A glutamate, set between a leucine and a glycine-valine stretch, marks the site considered here on a DUF3127 domain-containing protein from Bacteroidales. The site spans several strands and adjoining proline-rich loops, and the binder is an antibody Fv, numbered sequentially along each chain. All structures and effects on binding are computed, and none has been tested experimentally.

Target sequence: MEIKGRIIHVLPLQEGVSKAGNPWKKQEYVLETEEQYPRKVCFNLFGDKVDQYPAAIGDDVTVSFDLESREFNGRWYTDVRAWKIEKSAPAAQAVPDMPPMPNDIPPFPPAPAAPDLAPSSTDDLPF

Starting design: VH: QVQLQQPGSELVRPGASVKLSCKASGYNFTVRLFHWVKQRPGQGLEWIGNIDRIYLLINYNEKFKRKATLTVDTSSNTAYMELSSLTSEDSAVYFCTVLALLYWGQGTSVTVSS VL: DVVMTQTPLSLPVSLGDQASISCRSSQSLVDPRGDNRLHWYLQKPGQSPKLLIYKASDRLSGVPDRFSGSGSGTDFTLKISRVEAEDLGVYFCSQDFTLPYTFGGGTKLEIK

Predicted starting complex, target first:
């Protein structure tokens, strides 16, 4: 599944440790679609894909993702799990490892560090 | 496996500043958040704050917001913490730790000589 | 700030004894997923802390099964079924439920 839009938020990184003792990380982004009535979609990258597909506020992207839902307290929550981000850069060829420090660094509220909102070890499934 | 290199000790004068380093090495996994923790005898462990190596986002414990300044050099995978206006209360061991506080440096012992 | 209170502060034992360490938090550490955001560390003399138990009860790979964590909400316990010499040191509980992260005052496990 694919969706196109512009990155408007980079949320605080989430970290944890699996039952096997392996560290993991999860990066969330919010994109805004390019439709007449723009919609906001929160999606995430997990593990090595966090490093493979860096994105910054203002990037025009095509996100390839899977959907997975889970039940919690009688309610279903859908996770938008990205596995690829392609940037719509002009012929300037945006570099995936572009420096994290550009003017695109989001203004951020101090996040409560990682109060975890997603299940997150490989033993618990990362989603 | 991640290893974190910190200098063993720093001797500094009251009122001065010191800049502590933490170099991450020996890993196949990209480190993002660098955390700093203070340990004084009898005071236990205190979390100072963290910095995201990529987005440069910083969280401070309010107690240390006027004491500590966190920076990072992405080209060398080195995090820094500058402690300002040093007093005897700042004499402690300062650890860096990464990956949800799983891997720790050996700590830097800061002694403020009055 | 979440206050983490450990008892006892010092726990003298003989090798082979069972040890039990308590940690209490000033508020619930249960996150929206039902996980207890309470963790246990051991710090041996001259060393940095090492993570033993994650999320109250999840023993990390390589940690001996004589270590067990239990409890929920605000009351947590670390037990060592048969203390060995390598278990001596200071034990800390910690929380990462909310900023700032906070630690218990420590429990020194030492020989009588």
């Amino acid at each position: 599944m694919e969706i196109k839009g512009r990155i408007i938020h980079v949320l605080p990184l989430q970290e944890g440790v699996s039952k096997a003792g392996n560290p993991w990380k999860k990066q969330e982004y919010v994109l805004e679609t390019e439709e007449q009535y723009p919609r906001k979609v929160c999606f995430n990258l997990f593990g090595d894909k966090v490093d493979q597909y860096p994105a910054a506020i203002g990037d025009d992207v095509t996100v390839s993702f899977d959907l997975e839902s889970r039940e919690f307290n009688g309610r279903w929550y859908t996770d938008v799990r990205a596995w690829k981000i392609e940037k719509s850069a002009p012929a300037a060829q945006a570099v995936p490892d572009m420096p994290p420090m550009p003017n695109d660094i989001p203004p951020f509220p101090p996040a409560p560090a990682a109060p975890d909102l997603a299940p997150s070890s490989t033993d618990d499934l990362p989603f | 496996q991640v290893q974190l290199q910190q200098p063993g000790s720093e001797l500094v004068r009251p009122g001065a500043s010191v800049k502590l380093s933490c170099k991450a090495s020996g890993y196949n996994f990209t480190v993002r958040l660098f955390h700093w923790v203070k340990q004084r005898p009898g005071q236990g462990l205190e979390w100072i704050g963290n910095i995201d190596r990529i987005y440069l986002l910083i969280n401070y414990n309010e107690k240390f917001k006027r004491k500590a300044t966190l920076t990072v050099d992405t080209s060398s995978n080195t995090a820094y913490m500058e402690l300002s206006s040093l007093t005897s209360e700042d004499s402690a061991v300062y650890f860096c730790t990464v990956l949800a506080l799983l891997y720790w440096g050996q700590g830097t012992s800061v002694t403020v000589s009055s | 700030d979440v206050v983490m209170t450990q008892t006892p502060l010092s726990l003298p034992v003989s090798l082979g004894d069972q040890a039990s360490i308590s940690c209490r938090s000033s508020q619930s550490l249960v996150d929206p997923r039902g996980d207890n955001r309470l963790h246990w560390y051991l710090q041996k003399p001259g060393q940095s802390p090492k993570l033993l138990i994650y999320k109250a009860s999840d023993r990390l790979s390589g940690v001996p099964d004589r270590f067990s964590g239990s409890g929920s909400g605000t009351d947590f316990t670390l037990k060592i079924s048969r203390v060995e010499a390598e278990d001596l040191g200071v034990y800390f509980c910690s929380q990462d439920f909310t900023l700032p992260y906070t630690f218990g005052g420590g429990t020194k496990l030492e020989i009588k």

Initially, target Glu15 hydrogen-bonds to the backbone of heavy Ala100 and lies against heavy Leu33, while light CDR-L1 sits near target Arg70 and Asp116. Each round is compared with the working design, the best so far.

## Round 1

Predicted affinity after light L60F/Y101L stands far below that of the working design. Light Leu60, in CDR-L2, grazes target Val17, Lys19 and Gly21, whereas light Tyr101, in CDR-L3, has no lasting target contact. The variant cannot be placed reliably. Phenylalanine may crowd the strands, or the tyrosine may support the antibody itself. Neither substitution is kept.

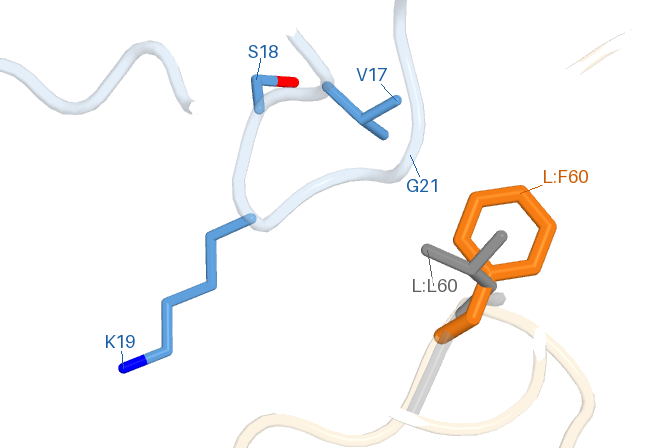
Light L60F near target Val17, Lys19 and Gly21, with the old side chain gray, the new one orange and target residues blue. Dashes in these pictures mark polar contacts in a single prediction; the description keeps to bonds found in a majority of the models.

## Round 2

Heavy Y55I/L99K is classed as strongly affinity-reducing in the model and is discarded. Heavy Tyr55, in CDR-H2, rests on target Val10 and hydrogen-bonds to target Tyr29 and the Ala55 backbone. Heavy Leu99, in CDR-H3, lies against target Pro23. No dependable complex emerges, plausibly because isoleucine cannot make the tyrosine's hydrogen bonds and lysine brings charge to a nonpolar contact.

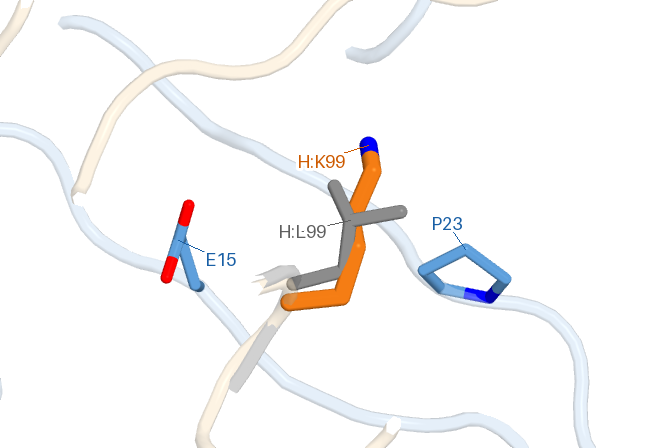
Heavy L99K, overlaid on the earlier pose, near target Glu15 and Pro23.

## Round 3

Once heavy D52F/L57N is made, the binder is expected to grip far more loosely, so the working design stays. In CDR-H2, Asp52 only brushes target Leu13, and Leu57 makes no persistent contact. The variant's placement is uncertain, and these sparse contacts do not explain the loss.

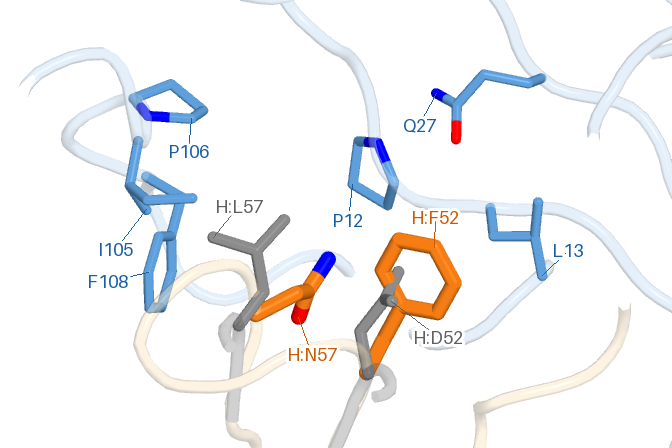
Heavy D52F/L57N, overlaid on the earlier pose, near target Pro12, Leu13 and Gln27.

## Round 4

For predicted binding, light P32L/T98W is inconsequential and is not adopted. In CDR-L1, Pro32 skims target Phe72 and Asp116, and leucine skims only Phe72. In CDR-L3, Thr98 grazes target Pro112, while tryptophan finds no stable partner. Light Asp58 also loses contact with target Lys19. The added bulk apparently creates no useful packing.

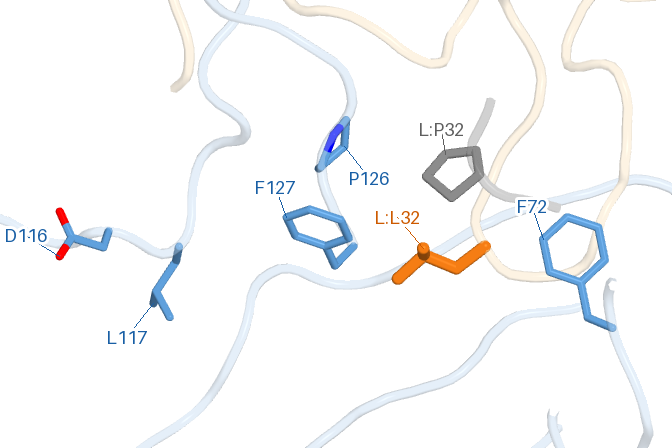
Light P32L near target Phe72 and Asp116.

## Round 5

The light R33K/L99I variant shows essentially unchanged predicted binding and is set aside. Light Arg33, in CDR-L1, lies along target Asp116 to Pro119 and hydrogen-bonds to the Ala118 backbone, but sits near the like charge of target Arg70. In a shifted pose, lysine instead touches and hydrogen-bonds to target Ser121, perhaps an even trade. Isoleucine loses the faint contact of light Leu99 with target Ala111.

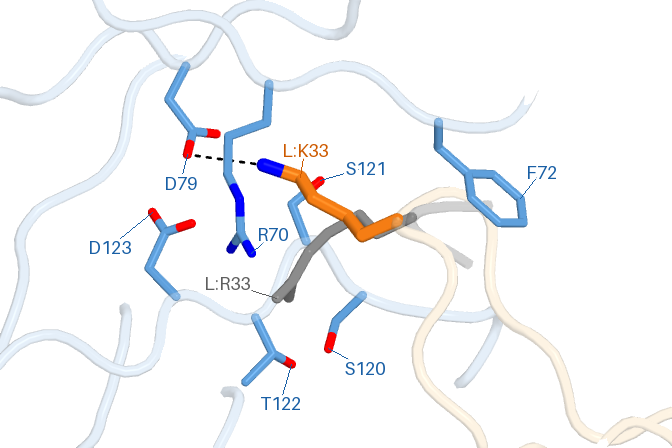
Light R33K near target Arg70 and Ser121, with the old binder overlaid on the new pose.

## Round 6

Predicted affinity after heavy I54S/L57E is greatly reduced, and the pair is dropped. Neither original CDR-H2 residue holds the target steadily, nor does the serine, and the glutamate merely brushes target Pro12. A carboxylate may suit this proline-rich neighborhood poorly, but the contacts leave the size of the loss unexplained.

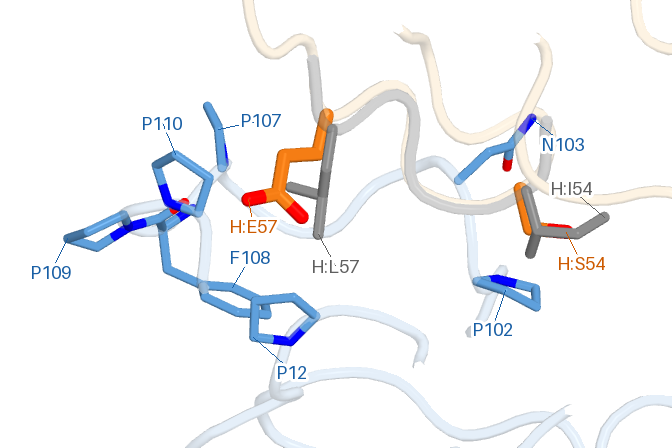
Heavy I54S/L57E near target Pro12, Pro102 and Phe108.

## Round 7

Modeled affinity after heavy L33K/light P32F falls far below that of the working design, which is retained. Heavy Leu33, in CDR-H1, nestles against target Leu13 and Glu15, while light Pro32 has only glancing contacts with target Phe72 and Asp116. No reliable arrangement is found. Lysine could in principle pair with Glu15, but burying its charge beside Leu13 may cost more. The phenylalanine's share cannot be separated.

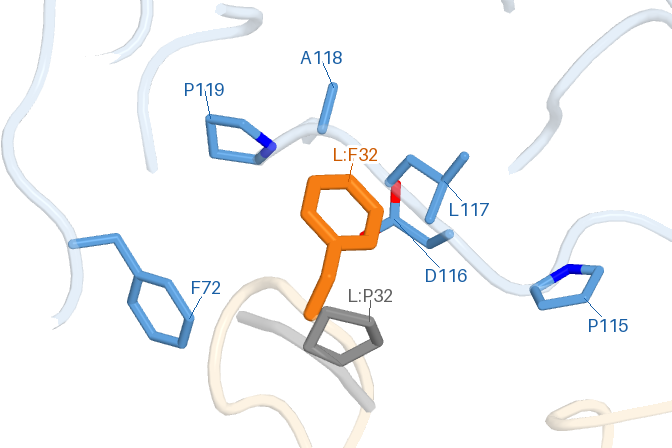
Light P32F, overlaid on the earlier pose, near target Phe72, Pro115 and Asp116.

## Round 8

The model classes heavy D52N/light R33E as strongly affinity-reducing, and it is not kept. Heavy Asn52 grazes target Leu13, as the aspartate does, and also Asn103. Light Glu33 gives up the arginine's hold on target Asp116 to Pro119 and only skirts Arg70 and its neighbors, forming no salt bridge.

As the binder moves, heavy Arg32 trades its hydrogen bond with target Gln27 for contacts with Val50, and approaches the positive Lys25. Removing one repulsion thus coincides with gaining another, which may contribute to the loss.

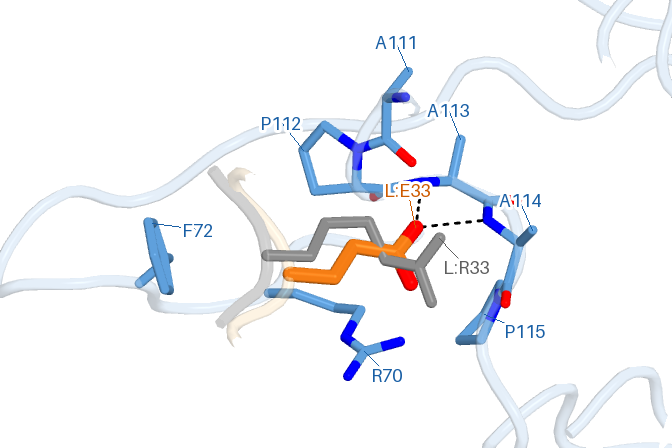
Light R33E near target Arg70, Phe72 and Pro115, with the old binder overlaid on the new pose.

## Round 9

With heavy I58W/light L99F in place, the binder is predicted to hold the target much more loosely, and both substitutions are discarded. Heavy Ile58, in CDR-H2, has no consistent target partner, and light Leu99 just reaches target Ala111. The variant yields no trustworthy complex. The larger rings might disturb the antibody's loops, but the contacts offer no explanation.

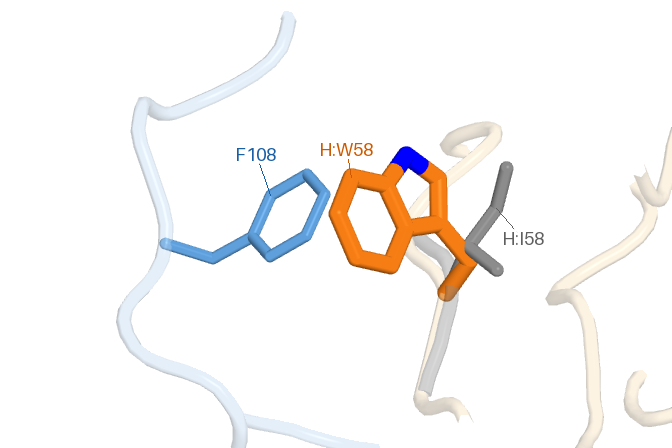
Heavy I58W, overlaid on the earlier pose, near target Phe108.

## Round 10

For binding to the target, heavy F29L/light R33N is predicted to be beneficial, and the variant becomes the working design. In CDR-H1, leucine gives up the contact of Phe29 with target Lys25. The pose shifts, and light Asn33 leaves the arginine's loop contacts to rest against target Arg70 and hydrogen-bond to it. Replacing a like-charge encounter with a neutral hydrogen-bond partner is a plausible source of the gain, although neither substitution is tested alone.

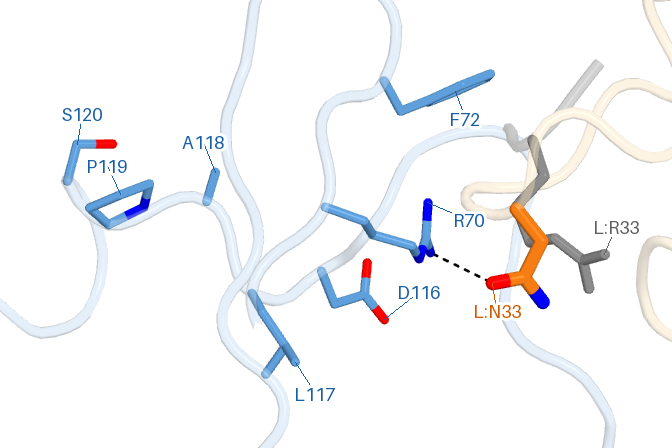
Light R33N near target Arg70, Asp116 and Ala118.

## Round 11

The heavy Y55D/light Y54F variant shows sharply reduced computed binding and is not carried forward. Aspartate loses the contacts of heavy Tyr55 with target Val10 and the Ala55 backbone. Light Tyr54, a framework residue, covers target Gly16 and Val17 and hydrogen-bonds to the Val17 backbone. Phenylalanine lacks that bond and lies along Val17 to Lys19.

In the altered pose, heavy Arg32 gains a salt bridge to target Asp51 and light Arg37 bonds to the Glu15 backbone, while contacts with target Gln27, Pro115 and Lys19 made by heavy Arg32, light Pro32 and light Asp58, respectively, disappear. Together with round 2, this suggests that heavy Tyr55 is an anchor.

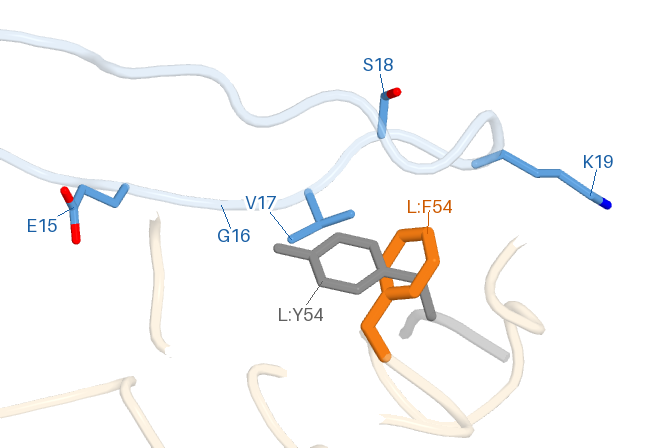
Light Y54F near target Gly16, Val17, Ser18 and Lys19.

## Round 12

Predicted affinity after heavy L99F/light P32F is improved, and both substitutions enter the working design. Heavy Phe99 preserves the leucine's contact with target Pro23, offering a flat aromatic face to the proline ring. With a shift in pose, light position 32 moves from target Pro115 to Tyr77, another ring-to-ring contact. Either could supply the gain. P32F also appears in round 7, which points toward heavy L33K as the liability there, though the background differs.

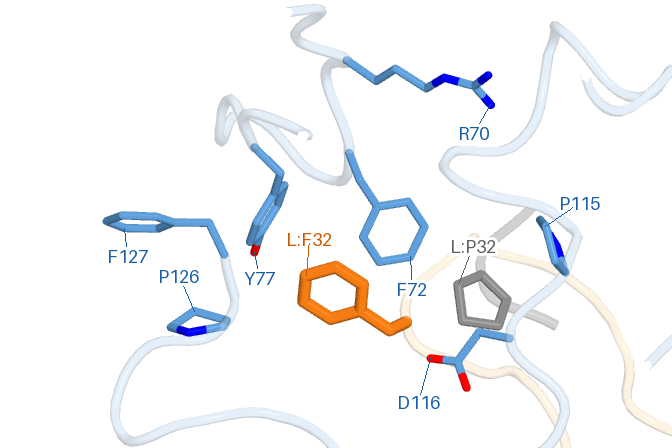
Light P32F near target Phe72, Tyr77 and Pro115.

## Round 13

Computed affinity after heavy Y103G/light F32Y lies far below that of the working design, which stands. Heavy Tyr103, in CDR-H3, only brushes target Pro23, and light Phe32 leans on target Tyr77. The variant has no well-defined placement. Glycine may loosen the base of CDR-H3, or the added hydroxyl may fit poorly among the target's rings.

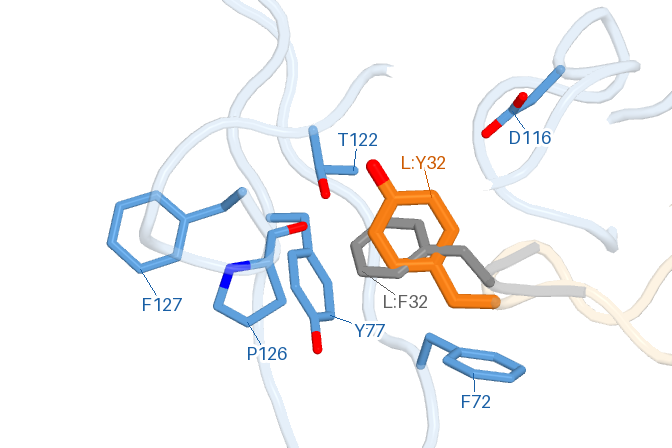
Light F32Y, overlaid on the earlier pose, near target Phe72 and Tyr77.

## Round 14

Heavy L57Y/light Y54V is classed as affinity-enhancing in the model and becomes the working design. Heavy Leu57 only grazes target Val10 and Pro12, whereas tyrosine lies against Pro12 and hydrogen-bonds to the Val10 backbone. Its ring and reach may provide what asparagine and glutamate lack in rounds 3 and 6. Light Val54 keeps the contact with target Val17 but releases Gly16, so an aromatic ring appears dispensable there. The binder also resettles, bringing light Leu99 against target Pro110. The individual contributions are unresolved.

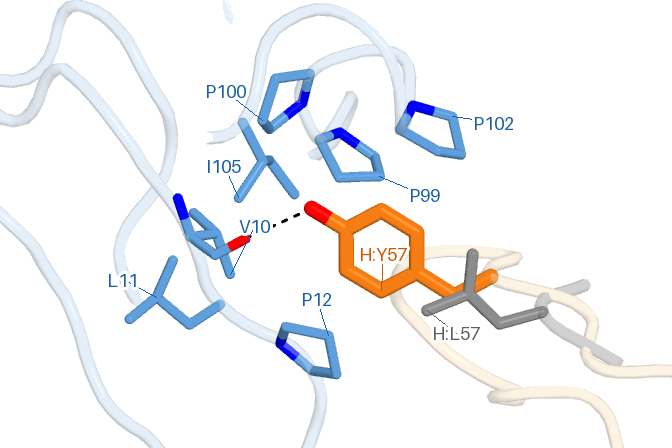
Heavy L57Y near target Val10, Leu11 and Pro12.

## Round 15

Once heavy L33R/A100Y is made, the expected grip is far looser, and the working design is unchanged. Heavy Leu33 adjoins target Leu13 and Glu15. Heavy Ala100 fits against Glu15 and Gly16 and bonds to Glu15 through its backbone. The variant cannot be positioned with any certainty. Tyrosine may be too large for this close approach, and, as in round 7, a positive charge may be a poor replacement for the leucine.

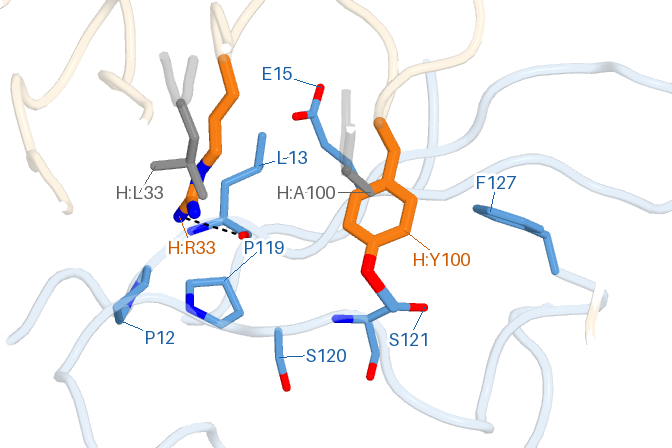
Heavy L33R/A100Y near target Pro12, Leu13 and Glu15.

## Round 16

For modeled binding, light D35E/L99A makes little difference and is not adopted. Neither aspartate nor glutamate at this CDR-L1 position engages the target steadily. Alanine loses the contact of light Leu99 with target Pro110, suggesting that this contact contributes little.

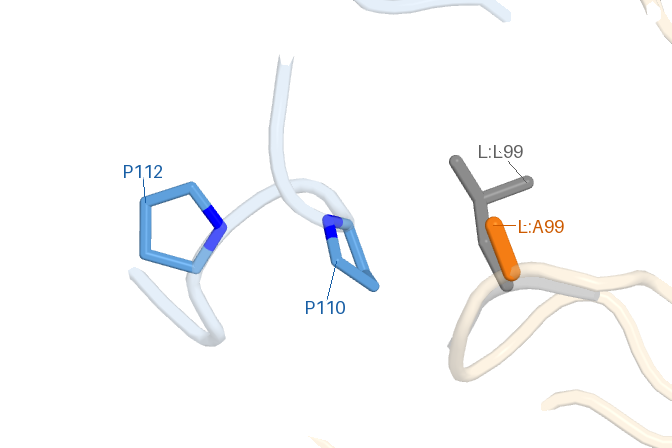
Light L99A near target Pro110 and Pro112.

## Round 17

The heavy L102W/light D31F variant shows greatly reduced predicted binding and is discarded. In CDR-H3, tryptophan touches target Val17 and Pro23 just as Leu102 does. In CDR-L1, phenylalanine loses the faint contact of Asp31 with target Phe72. The pose changes and light Leu99 leaves target Pro110. Tryptophan may wedge the partners apart, but the contacts alone do not account for so large a loss.

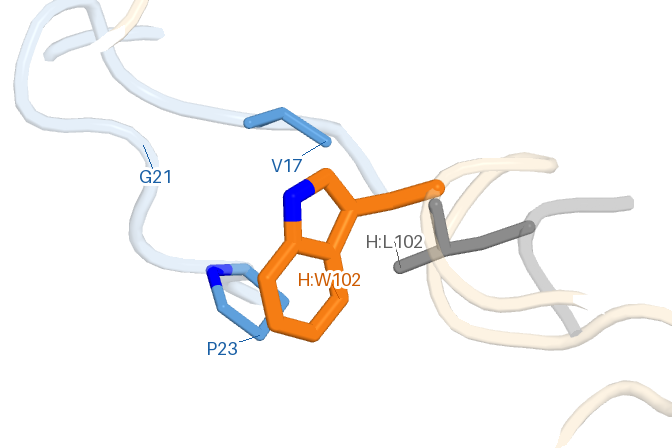
Heavy L102W near target Val17, Gly21 and Pro23.

## Final design and target preferences

The best design overall comes from round 14 and carries heavy F29L/L57Y/L99F and light P32F/R33N/Y54V. It is predicted to bind far better than the starting design, with a confidently modeled interface.

Final design: VH: QVQLQQPGSELVRPGASVKLSCKASGYNLTVRLFHWVKQRPGQGLEWIGNIDRIYLYINYNEKFKRKATLTVDTSSNTAYMELSSLTSEDSAVYFCTVFALLYWGQGTSVTVSS VL: DVVMTQTPLSLPVSLGDQASISCRSSQSLVDFNGDNRLHWYLQKPGQSPKLLIVKASDRLSGVPDRFSGSGSGTDFTLKISRVEAEDLGVYFCSQDFTLPYTFGGGTKLEIK

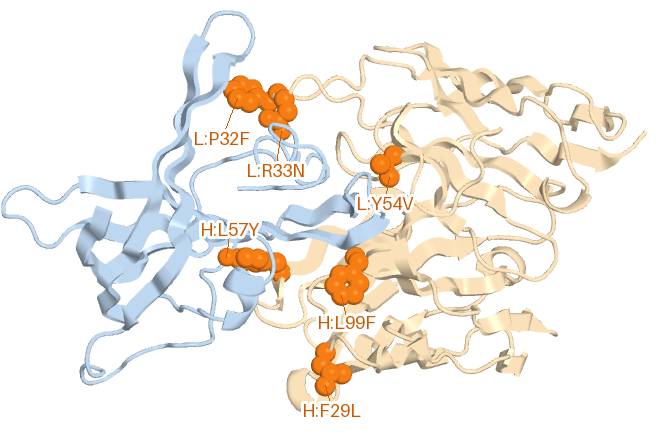
The final complex, with the target pale blue, the binder pale orange and side chains that differ from the start as orange spheres.

The predictions favor a close, uncharged fit around target Leu13, Glu15 and Gly16, with leucine at heavy 33, a small residue at heavy 100 and a hydrogen bond from heavy His35 to Glu15. Tyrosines at heavy 55 and 57 combine packing and hydrogen bonding around target Val10, Pro12 and Tyr29, while heavy Thr30 and Arg32 bond to target Lys25 and Gln27.

Target Val17 and Pro23 suit nonpolar partners: heavy Phe99 and Leu102, and light Leu51 and Val54. In CDR-L1, the models favor phenylalanine at light 32, against target Phe72 and Tyr77, and neutral asparagine at light 33, facing Arg70.

Because every substitution is tested in a pair, the cautions are inferences. The predictions argue against charge at heavy 33, 57 or 99, loss of heavy Tyr55 or Tyr103, large rings at heavy 100 or 102, and bulk added where no target partner is within reach.